A nanobody against an Actinokineospora anti-sigma factor antagonist

Target, the anti-sigma factor antagonist from Actinokineospora: MPGAGIDVSSEETSSHLIARFAGELDLATAPVARAALDDAVRAVGGRHLVVDLTGLTFLGSPGLGLLVNAWGRCAGGGAPFTVVAPPGGAPHRVLEVTGLIGSITVVEGVWEVVGSEAIDPPGQ

Starting nanobody, numbered sequentially rather than by an antibody scheme: QVQLQESGGGLVQAGGSLRLSCAASGSISSIDIMTWYRQAPGKQREWVATMLSNGKTPYASSVEGRFTLSRDNAKNTVYLQMNSLKPEDTAVYYCNLFQGDDEYWGQGTQVTVSS

This is the structural model for those sequences.
């Protein structure tokens, strides 16, 4: 979704839905991220929702609330929920200082969820 | 429209207990996700606990074992029972509700724990 200082994209397989966010997730861009996350939660259908924040340079409080909401909705629908946030990145630091990293599953890269097997063409 | 009202804050000595309430009123169709946050002066807002839509109640590691969420569906109220309070628990506690995509915040209630 263009024009808001955040880029969103998604990728689906039979077992995963990957929602990717790049740029800044703040008050101004939260509506775009909210719509993308809502679409992802509605589409995931019990598959593993992976929220990939690798490309984010900023994660503000509005974005944190959206993550908590998506997490809670996935729990209700029986969908596993994982956030990708590499150490040293801004989202990882926010998840640490706010205390969520011990409760939301957070991994360093998409490979930890979908595997690093030869079936994944871009990672090899 | 949903309105959230926090109550139950106050001054308590270390080791004591308080029970916070977050009462939801207005156009409530369901309570999906209820979260407690807290913010001490000069610090970033901190996640405390969430009641997930499947009924599970994860807690921040700093409060686990001391704080307990519970719910009274008849009153549309979520409670945060806070035991074994420490001075570092001093903060304004905020209740947050998502109902679908709609987010609501209470005004906060002050908890002060003296040593």
């Amino acid at each position: 979704m263009p024009g808001a200082g955040i880029d969103v994209s998604s990728e689906e397989t039979s077992s995963h839905l990957i929602a990717r966010f790049a740029g800044e997730l703040d008050l101004a861009t939260a509506p775009v991220a909210r719509a993308a996350l809502d679409d992802a939660v509605r589409a995931v259908g019990g598959r593993h929702l992976v929220v990939d924040l690798t490309g984010l340079t900023f994660l503000g409080s509005p974005g944190l609330g959206l993550l908590v909401n998506a997490w809670g909705r996935c729990a209700g629908g029986g969908a596993p929920f994982t956030v990708v946030a590499p150490p040293g990145g801004a989202p990882h630091r926010v998840l640490e200082v706010t205390g969520l990293i011990g409760s939301i599953t957070v991994v360093e890269g998409v490979w930890e969820v979908v595997g690093s097997e030869a079936i994944d063409p871009p990672g090899q | 429209q949903v309105q959230l009202q926090e109550s139950g804050g106050g001054l308590v000595q270390a080791g004591g207990s308080l029970r916070l309430s977050c009462a939801a009123s207005g156009s409530i169709s369901s309570i999906d996700i209820m979260t407690w946050y807290r913010q001490a002066p000069g610090k970033q807002r901190e996640w405390v606990a969430t009641m997930l839509s499947n009924g599970k109640t994860p807690y921040a590691s700093s409060v686990e074992g001391r704080f307990t969420l519970s719910r009274d569906n008849a009153k549309n109220t979520v409670y945060l029972q806070m035991n074994s309070l420490k001075p570092e628990d001093t903060a304004v506690y905020y209740c947050n509700l998502f109902q679908g995509d709609d987010e609501y915040w209470g005004q906060g209630t002050q908890v002060t724990v003296s040593s």

All structures and binding outcomes described here were predicted by computer, not measured.

Design 1. The change P58->I, in CDR2, was predicted to diminish binding sharply. The proline had rested against the target's W71, and with isoleucine the nanobody could not be placed reliably. Both side chains are nonpolar, so the loss may reflect the way proline's ring restrains the backbone. The starting design remained the current lead.

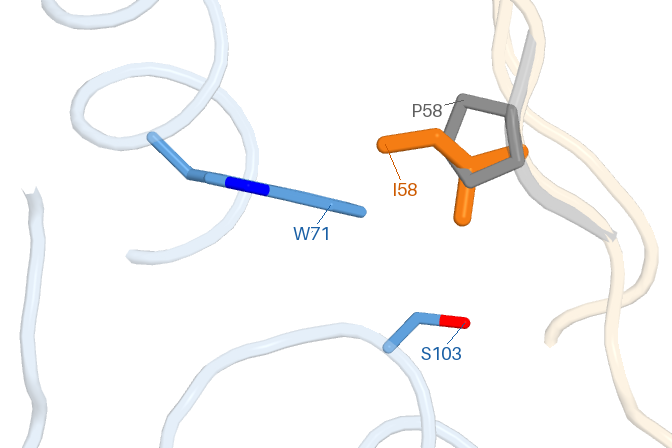
P58->I, laid onto the earlier pose near the target's W71 and S103, with the old side chain gray, the new one orange and target residues blue. Only one of the repeated predictions is pictured each time, with dashes for its possible hydrogen bonds; the discussion ignores those that don't recur across predictions.

Design 2. With T35->D in CDR1 and D101->L in CDR3, predicted binding was much weaker. T35 had only grazed the target's V68. D101 had formed a salt bridge with the target's R73 and a backbone hydrogen bond to R34, while lying against the like-charged D38. No dependable complex emerged, and either the new charge near a valine or the loss of a polar residue among charges could have been responsible.

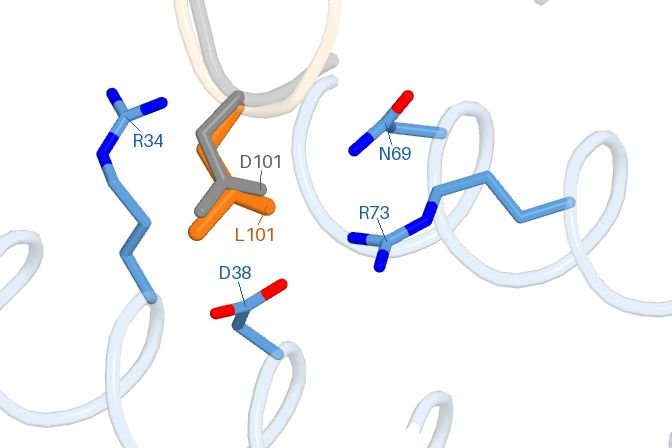
D101->L, laid onto the earlier pose, with the target's R34, D38, N69 and R73.

Design 3. P58->D was expected to hurt binding. Aspartate still lay against the target's W71, but the nanobody's N54 lost contact with the target's A75. A carboxylate is a poor partner for an aromatic face, and the loss four residues away suggested that CDR2 had also relied on the proline for its shape.

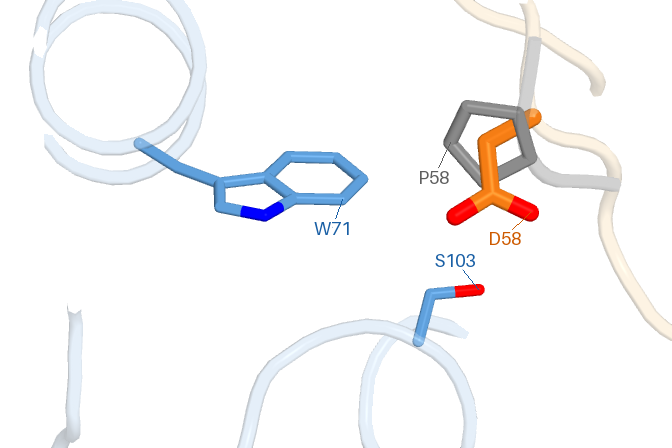
P58->D with the target's W71 and S103.

Design 4. Predicted binding was weaker after Y59->F in CDR2. The tyrosine had brushed the target's S103, and the phenylalanine just reached the target's T98. The clearer losses lay elsewhere: the nanobody's S53 gave up its hydrogen bonds to the backbone of target G72 and G76, and N54 left A75. The contacts did not show why removing a hydroxyl had this effect.

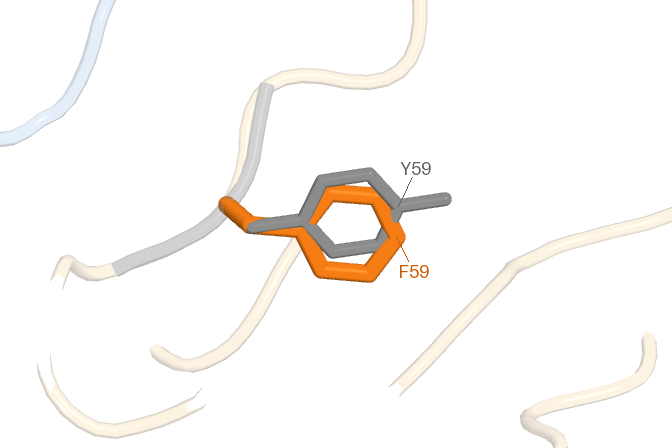
Y59->F, with the old binder laid onto the new pose and no target residue close enough to draw.

Design 5. S53->P, in CDR2, was predicted to boost binding. The serine's hydrogen bonds to target G72 and G76 gave way to close packing against the same residues. Glycines leave a helix surface exposed, which probably suited the compact ring. The nanobody also gained contacts from I33 to the target's R73 and from E46 to the target's T98, and its G100 made a backbone hydrogen bond to the target's N69. This design became the current lead.

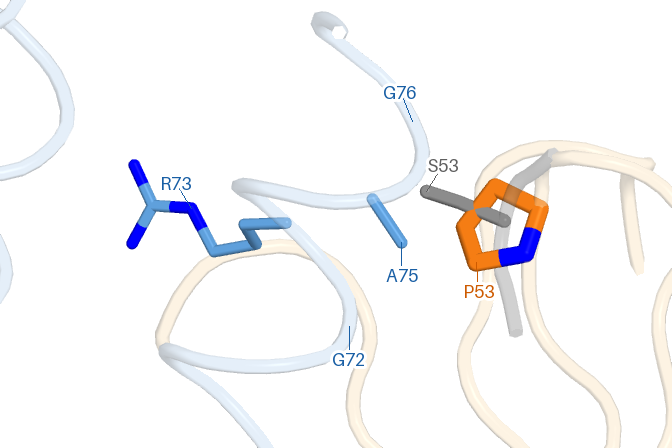
S53->P with the target's G72, R73, A75 and G76.

Design 6. Together, L52->I and P58->V were expected to hurt considerably. Residue 52 moved from the target's A75 to W71 and G72, valine stayed against W71, and the whole pose shifted. The nanobody's T50 gained contact with target V68, and D101 formed a salt bridge with target R42. However, framework W47 lost both its contact with W71 and its backbone hydrogen bond to the target's T98, and E46 left T98 too. Neither change could be blamed individually.

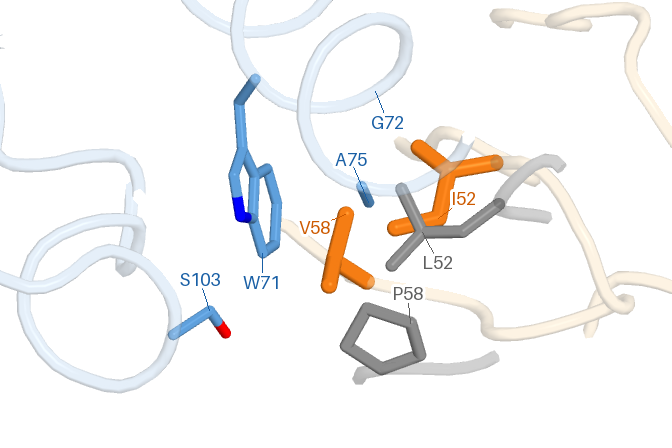
L52->I and P58->V with the target's W71, G72, A75 and S103.

Design 7. The reversion P53->S, combined with P58->F, left predicted binding far weaker. Phenylalanine still met the target's W71, but the serine found no stable partner. The pose shifted, bringing D101 against the target's R42, while W47 lost its hold on the target's T98 and G99 and E46 left T98. Serine had formed hydrogen bonds in the starting design, so the larger residue at 58 may have displaced the loop.

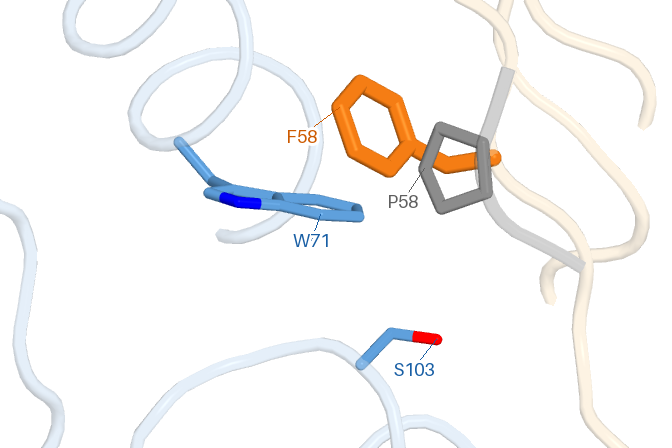
P58->F with the target's W71 and S103.

Design 8. G100->L, in CDR3, was predicted to diminish binding greatly. The glycine had made a backbone hydrogen bond to the target's N69, and the variant had no well-defined binding position. Leucine can make the same backbone bond in principle, so the lost contact alone did not explain the result.

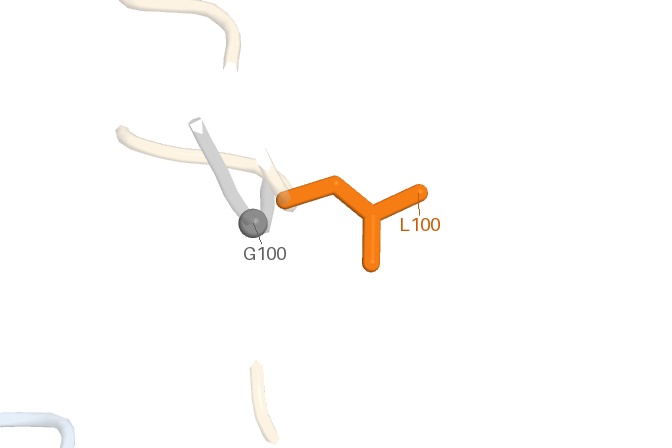
G100->L, laid onto the earlier pose, with no target residue close enough to draw.

Design 9. Much weaker binding was predicted for L52->R with P53->Q. The original pair had covered the target's G72, A75 and G76, and the new pair gave no reliable pose. This stretch of helix offers little to long polar or charged side chains, a plausible mismatch, although the two changes were not separated.

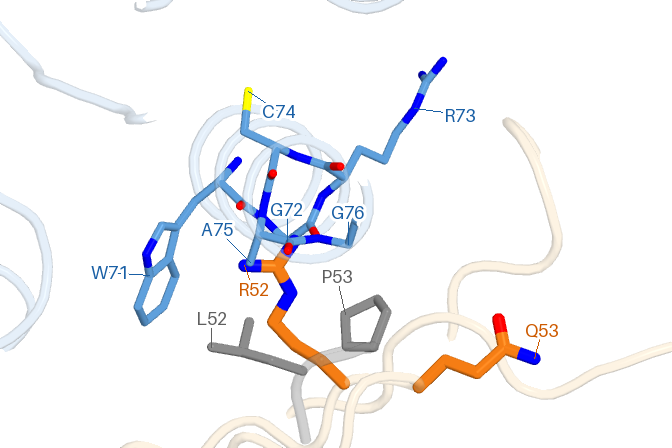
L52->R and P53->Q, laid onto the earlier pose, with the target's helix from W71 to G76.

Design 10. G100->S was expected to hurt badly. The backbone hydrogen bond to the target's N69 disappeared, and serine made no lasting contact in its place. The nanobody's F98 also left the target's G65, and D101 moved off the target's D38. Even a small side chain seemed to alter how this version of CDR3 sat.

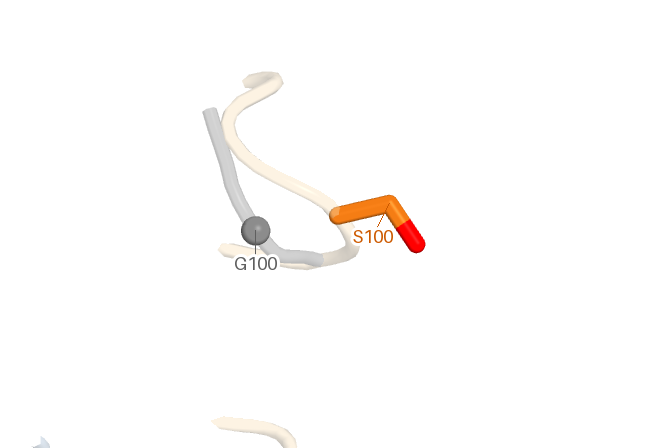
G100->S, with the old binder laid onto the new pose and no target residue close enough to draw.

Design 11. With G100->R, predicted binding was far weaker. The glycine's bond to the target's N69 had no identifiable replacement, because the complex could not be modelled with confidence. A positive charge near a surface bearing R34 and R73 may have been unfavorable, but uncharged replacements had also fared poorly in this loop.

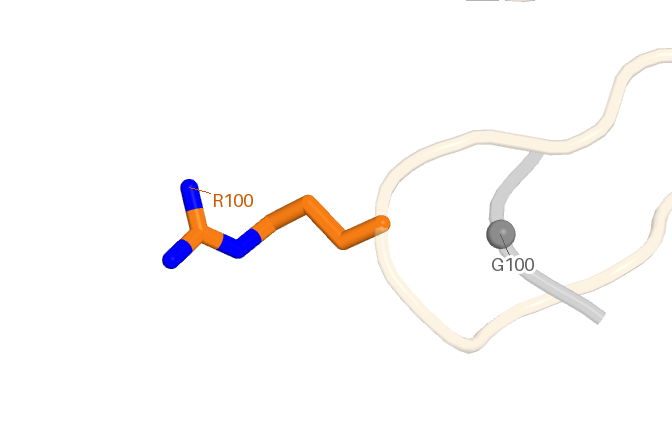
G100->R, with no target residue close enough to draw.

Design 12. F98->S, in CDR3, was predicted to diminish binding substantially. The phenyl ring had lain over the target's G65 and N69, whereas serine offered only a hydrogen bond to N69. D101 regained its backbone bond to the target's R34, but the backbone bonds from W47 to target T98 and from G100 to target N69 were lost. A small polar group apparently could not replace the ring's broad cover of the helix.

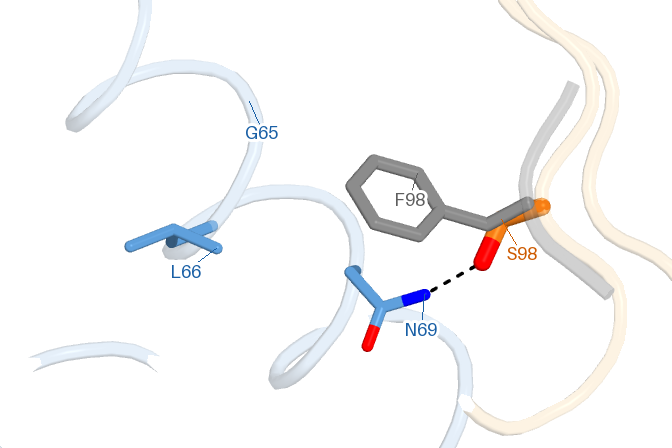
F98->S with the target's G65, L66 and N69.

Design 13. Pairing P58->L with F98->W made predicted binding much weaker. The old residues had touched the target's W71 and its G65 and N69, respectively, and the new design had no trustworthy pose. Every earlier design lacking P58 had lost ground, so this result said little about tryptophan itself.

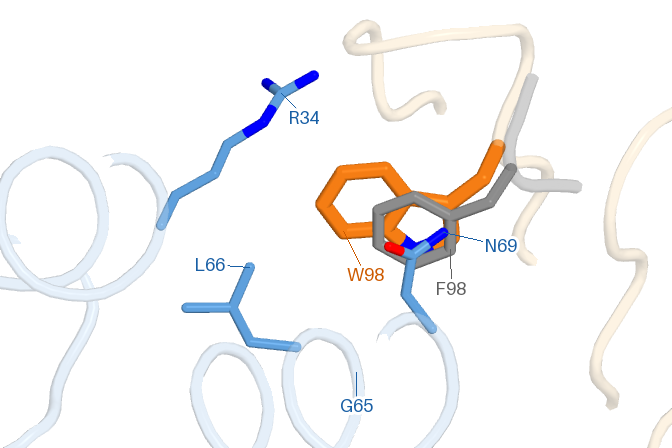
F98->W with the target's R34, G65, L66 and N69.

Design 14. The combination of F98->W and G100->L was expected to help. Tryptophan kept the contacts with target G65 and N69, reached L66, and added a hydrogen bond to the backbone of G65, which phenylalanine's ring cannot donate. The nanobody's L100 preserved the backbone bond to N69, although E46 left the target's T98. Leucine alone had been strongly unfavorable in design 8, so tryptophan made the difference between those two designs, perhaps by anchoring the loop. Whether leucine contributed anything was unresolved. Both changes were carried into the current lead.

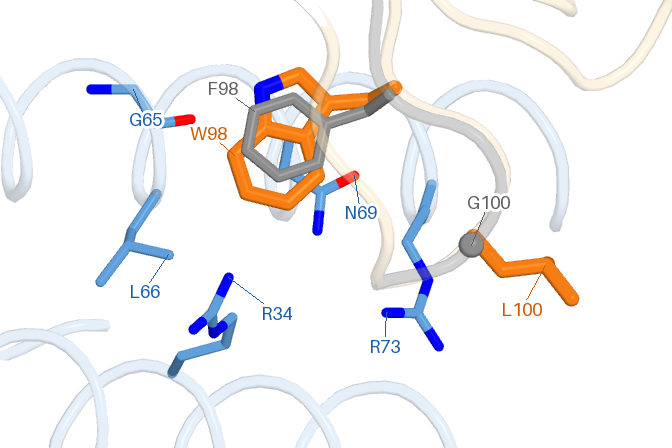
F98->W and G100->L with the target's R34, G65, L66, N69 and R73.

Design 15. Predicted binding became far weaker with N54->L in CDR2. Asparagine had sat against the target's A75, which leucine scarcely reached. In CDR3, L100 lost its bond to the target's N69 and D101 left the target's R34. A more hydrophobic residue thus gave no better contact with alanine, possibly because asparagine had supported the turn of the loop.

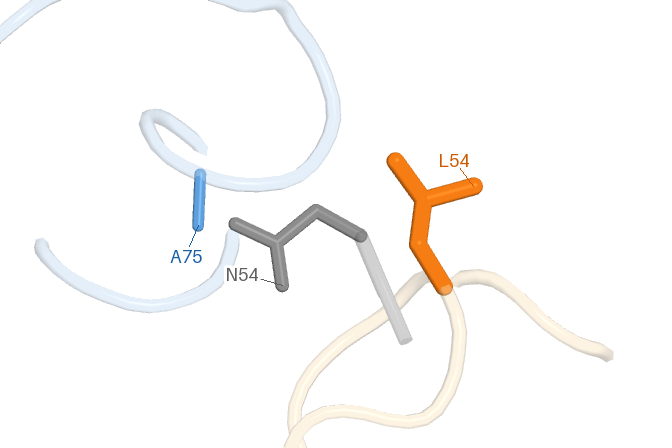
N54->L with the target's A75.

Design 16. N54->F was expected to hurt severely. In place of asparagine's contact with the target's A75, there was no settled pose to examine. Taken with the leucine result, this suggested that the position was unsuited to bulky nonpolar side chains.

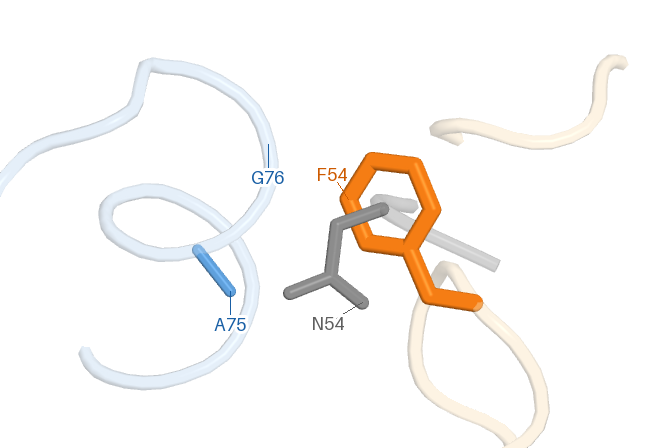
N54->F with the target's A75 and G76.

Design 17. For T50->K, in CDR2, the prediction was much weaker binding. Threonine had made only glancing contact with the target's V68 and W71, yet the lysine variant could not be docked convincingly. A long, charged side chain probably found neither room nor a counter-charge beside these hydrophobic residues.

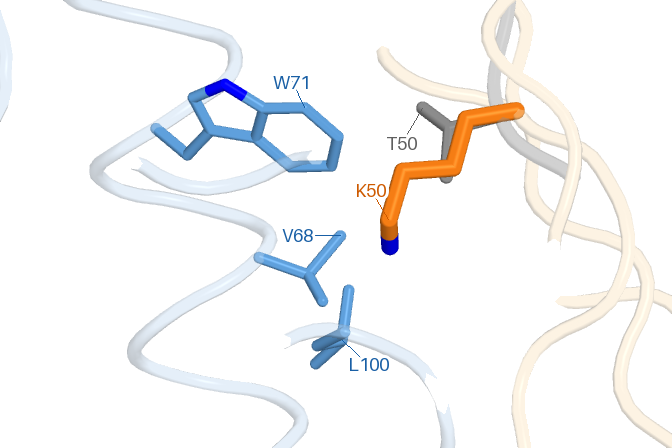
T50->K, laid onto the earlier pose, with the target's V68, W71 and L100.

Design 18. I33->V in CDR1, together with L100->F in CDR3, was predicted to diminish binding markedly. Isoleucine had touched the target's N69 and G72, but the shorter valine kept only G72. Phenylalanine lost the backbone bond to N69 and merely skimmed that residue. W98 also lost its hydrogen bond to the target's G65, and D101 left the target's R34. Both changed positions had loosened around N69, so their shares of the loss were unclear.

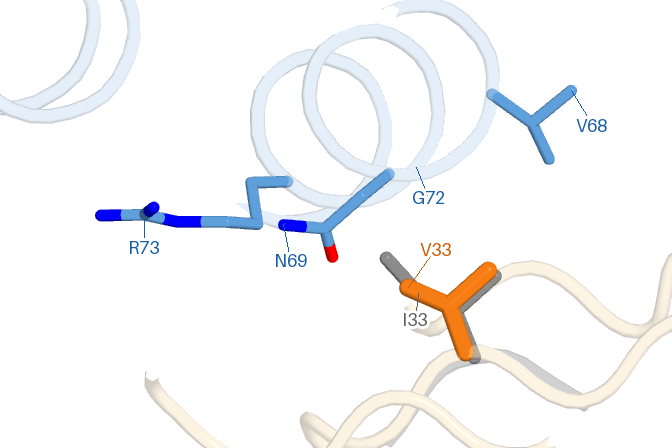
I33->V with the target's V68, N69, G72 and R73.

Design 19. Predicted binding was stronger after D101->N. Aspartate had touched the target's R34 while sitting close to the negative D38. Asparagine lay against both and made a backbone hydrogen bond to R34, and the nanobody's neighboring D102 gained a salt bridge with that arginine. The neutral amide probably relieved the repulsion while retaining a similar shape. The change was kept.

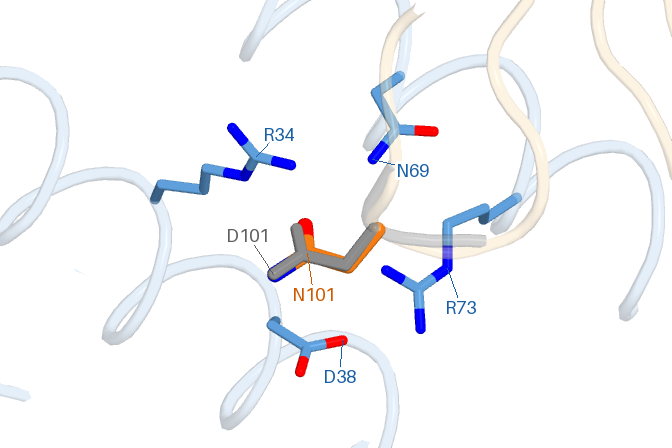
D101->N with the target's R34, D38, N69 and R73.

Design 19 was the best overall. It carried S53->P, F98->W, G100->L and D101->N, had a confidently modelled interface, and was predicted to bind far more strongly than the starting nanobody.

Final sequence: QVQLQESGGGLVQAGGSLRLSCAASGSISSIDIMTWYRQAPGKQREWVATMLPNGKTPYASSVEGRFTLSRDNAKNTVYLQMNSLKPEDTAVYYCNLWQLNDEYWGQGTQVTVSS

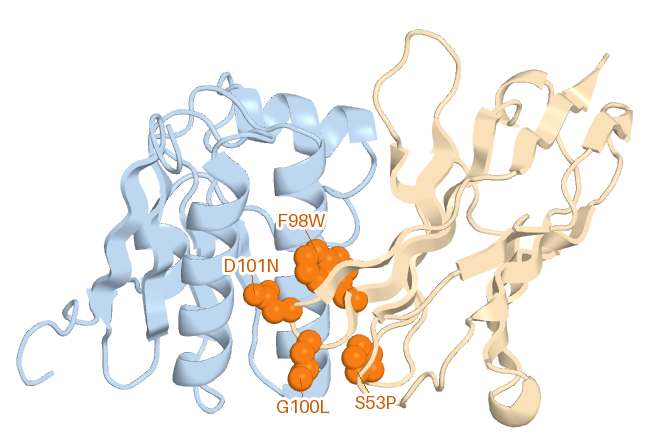
The final complex, with the target pale blue, the nanobody pale orange and the side chains that differ from the start as orange spheres.

For this target, the predictions favored close cover of the glycine-rich helix from G65 to G76. At one end they favored a large aromatic at nanobody position 98, with tryptophan able to bond to the target's backbone. At the other they favored compact proline at 53, flanked by L52 and N54, with I33 covering the stretch between. The target's W71 was surrounded by the nanobody's W47, T50, L52 and P58. W47, which was never varied, also held the target's T98 and the adjoining loop. Beside the target's R34 and D38, the preferred arrangement was a neutral amide at 101 and an acid at 102.

The predictions argued against replacing P58, removing the hydroxyl of Y59, or placing lysine at 50, long polar residues at 52 and 53 together, bulky nonpolar residues at 54, or serine at 98. Nanobody position 100 depended on its neighbors: the favored designs kept its backbone bond to the target's N69, using glycine alongside F98 and leucine only alongside W98.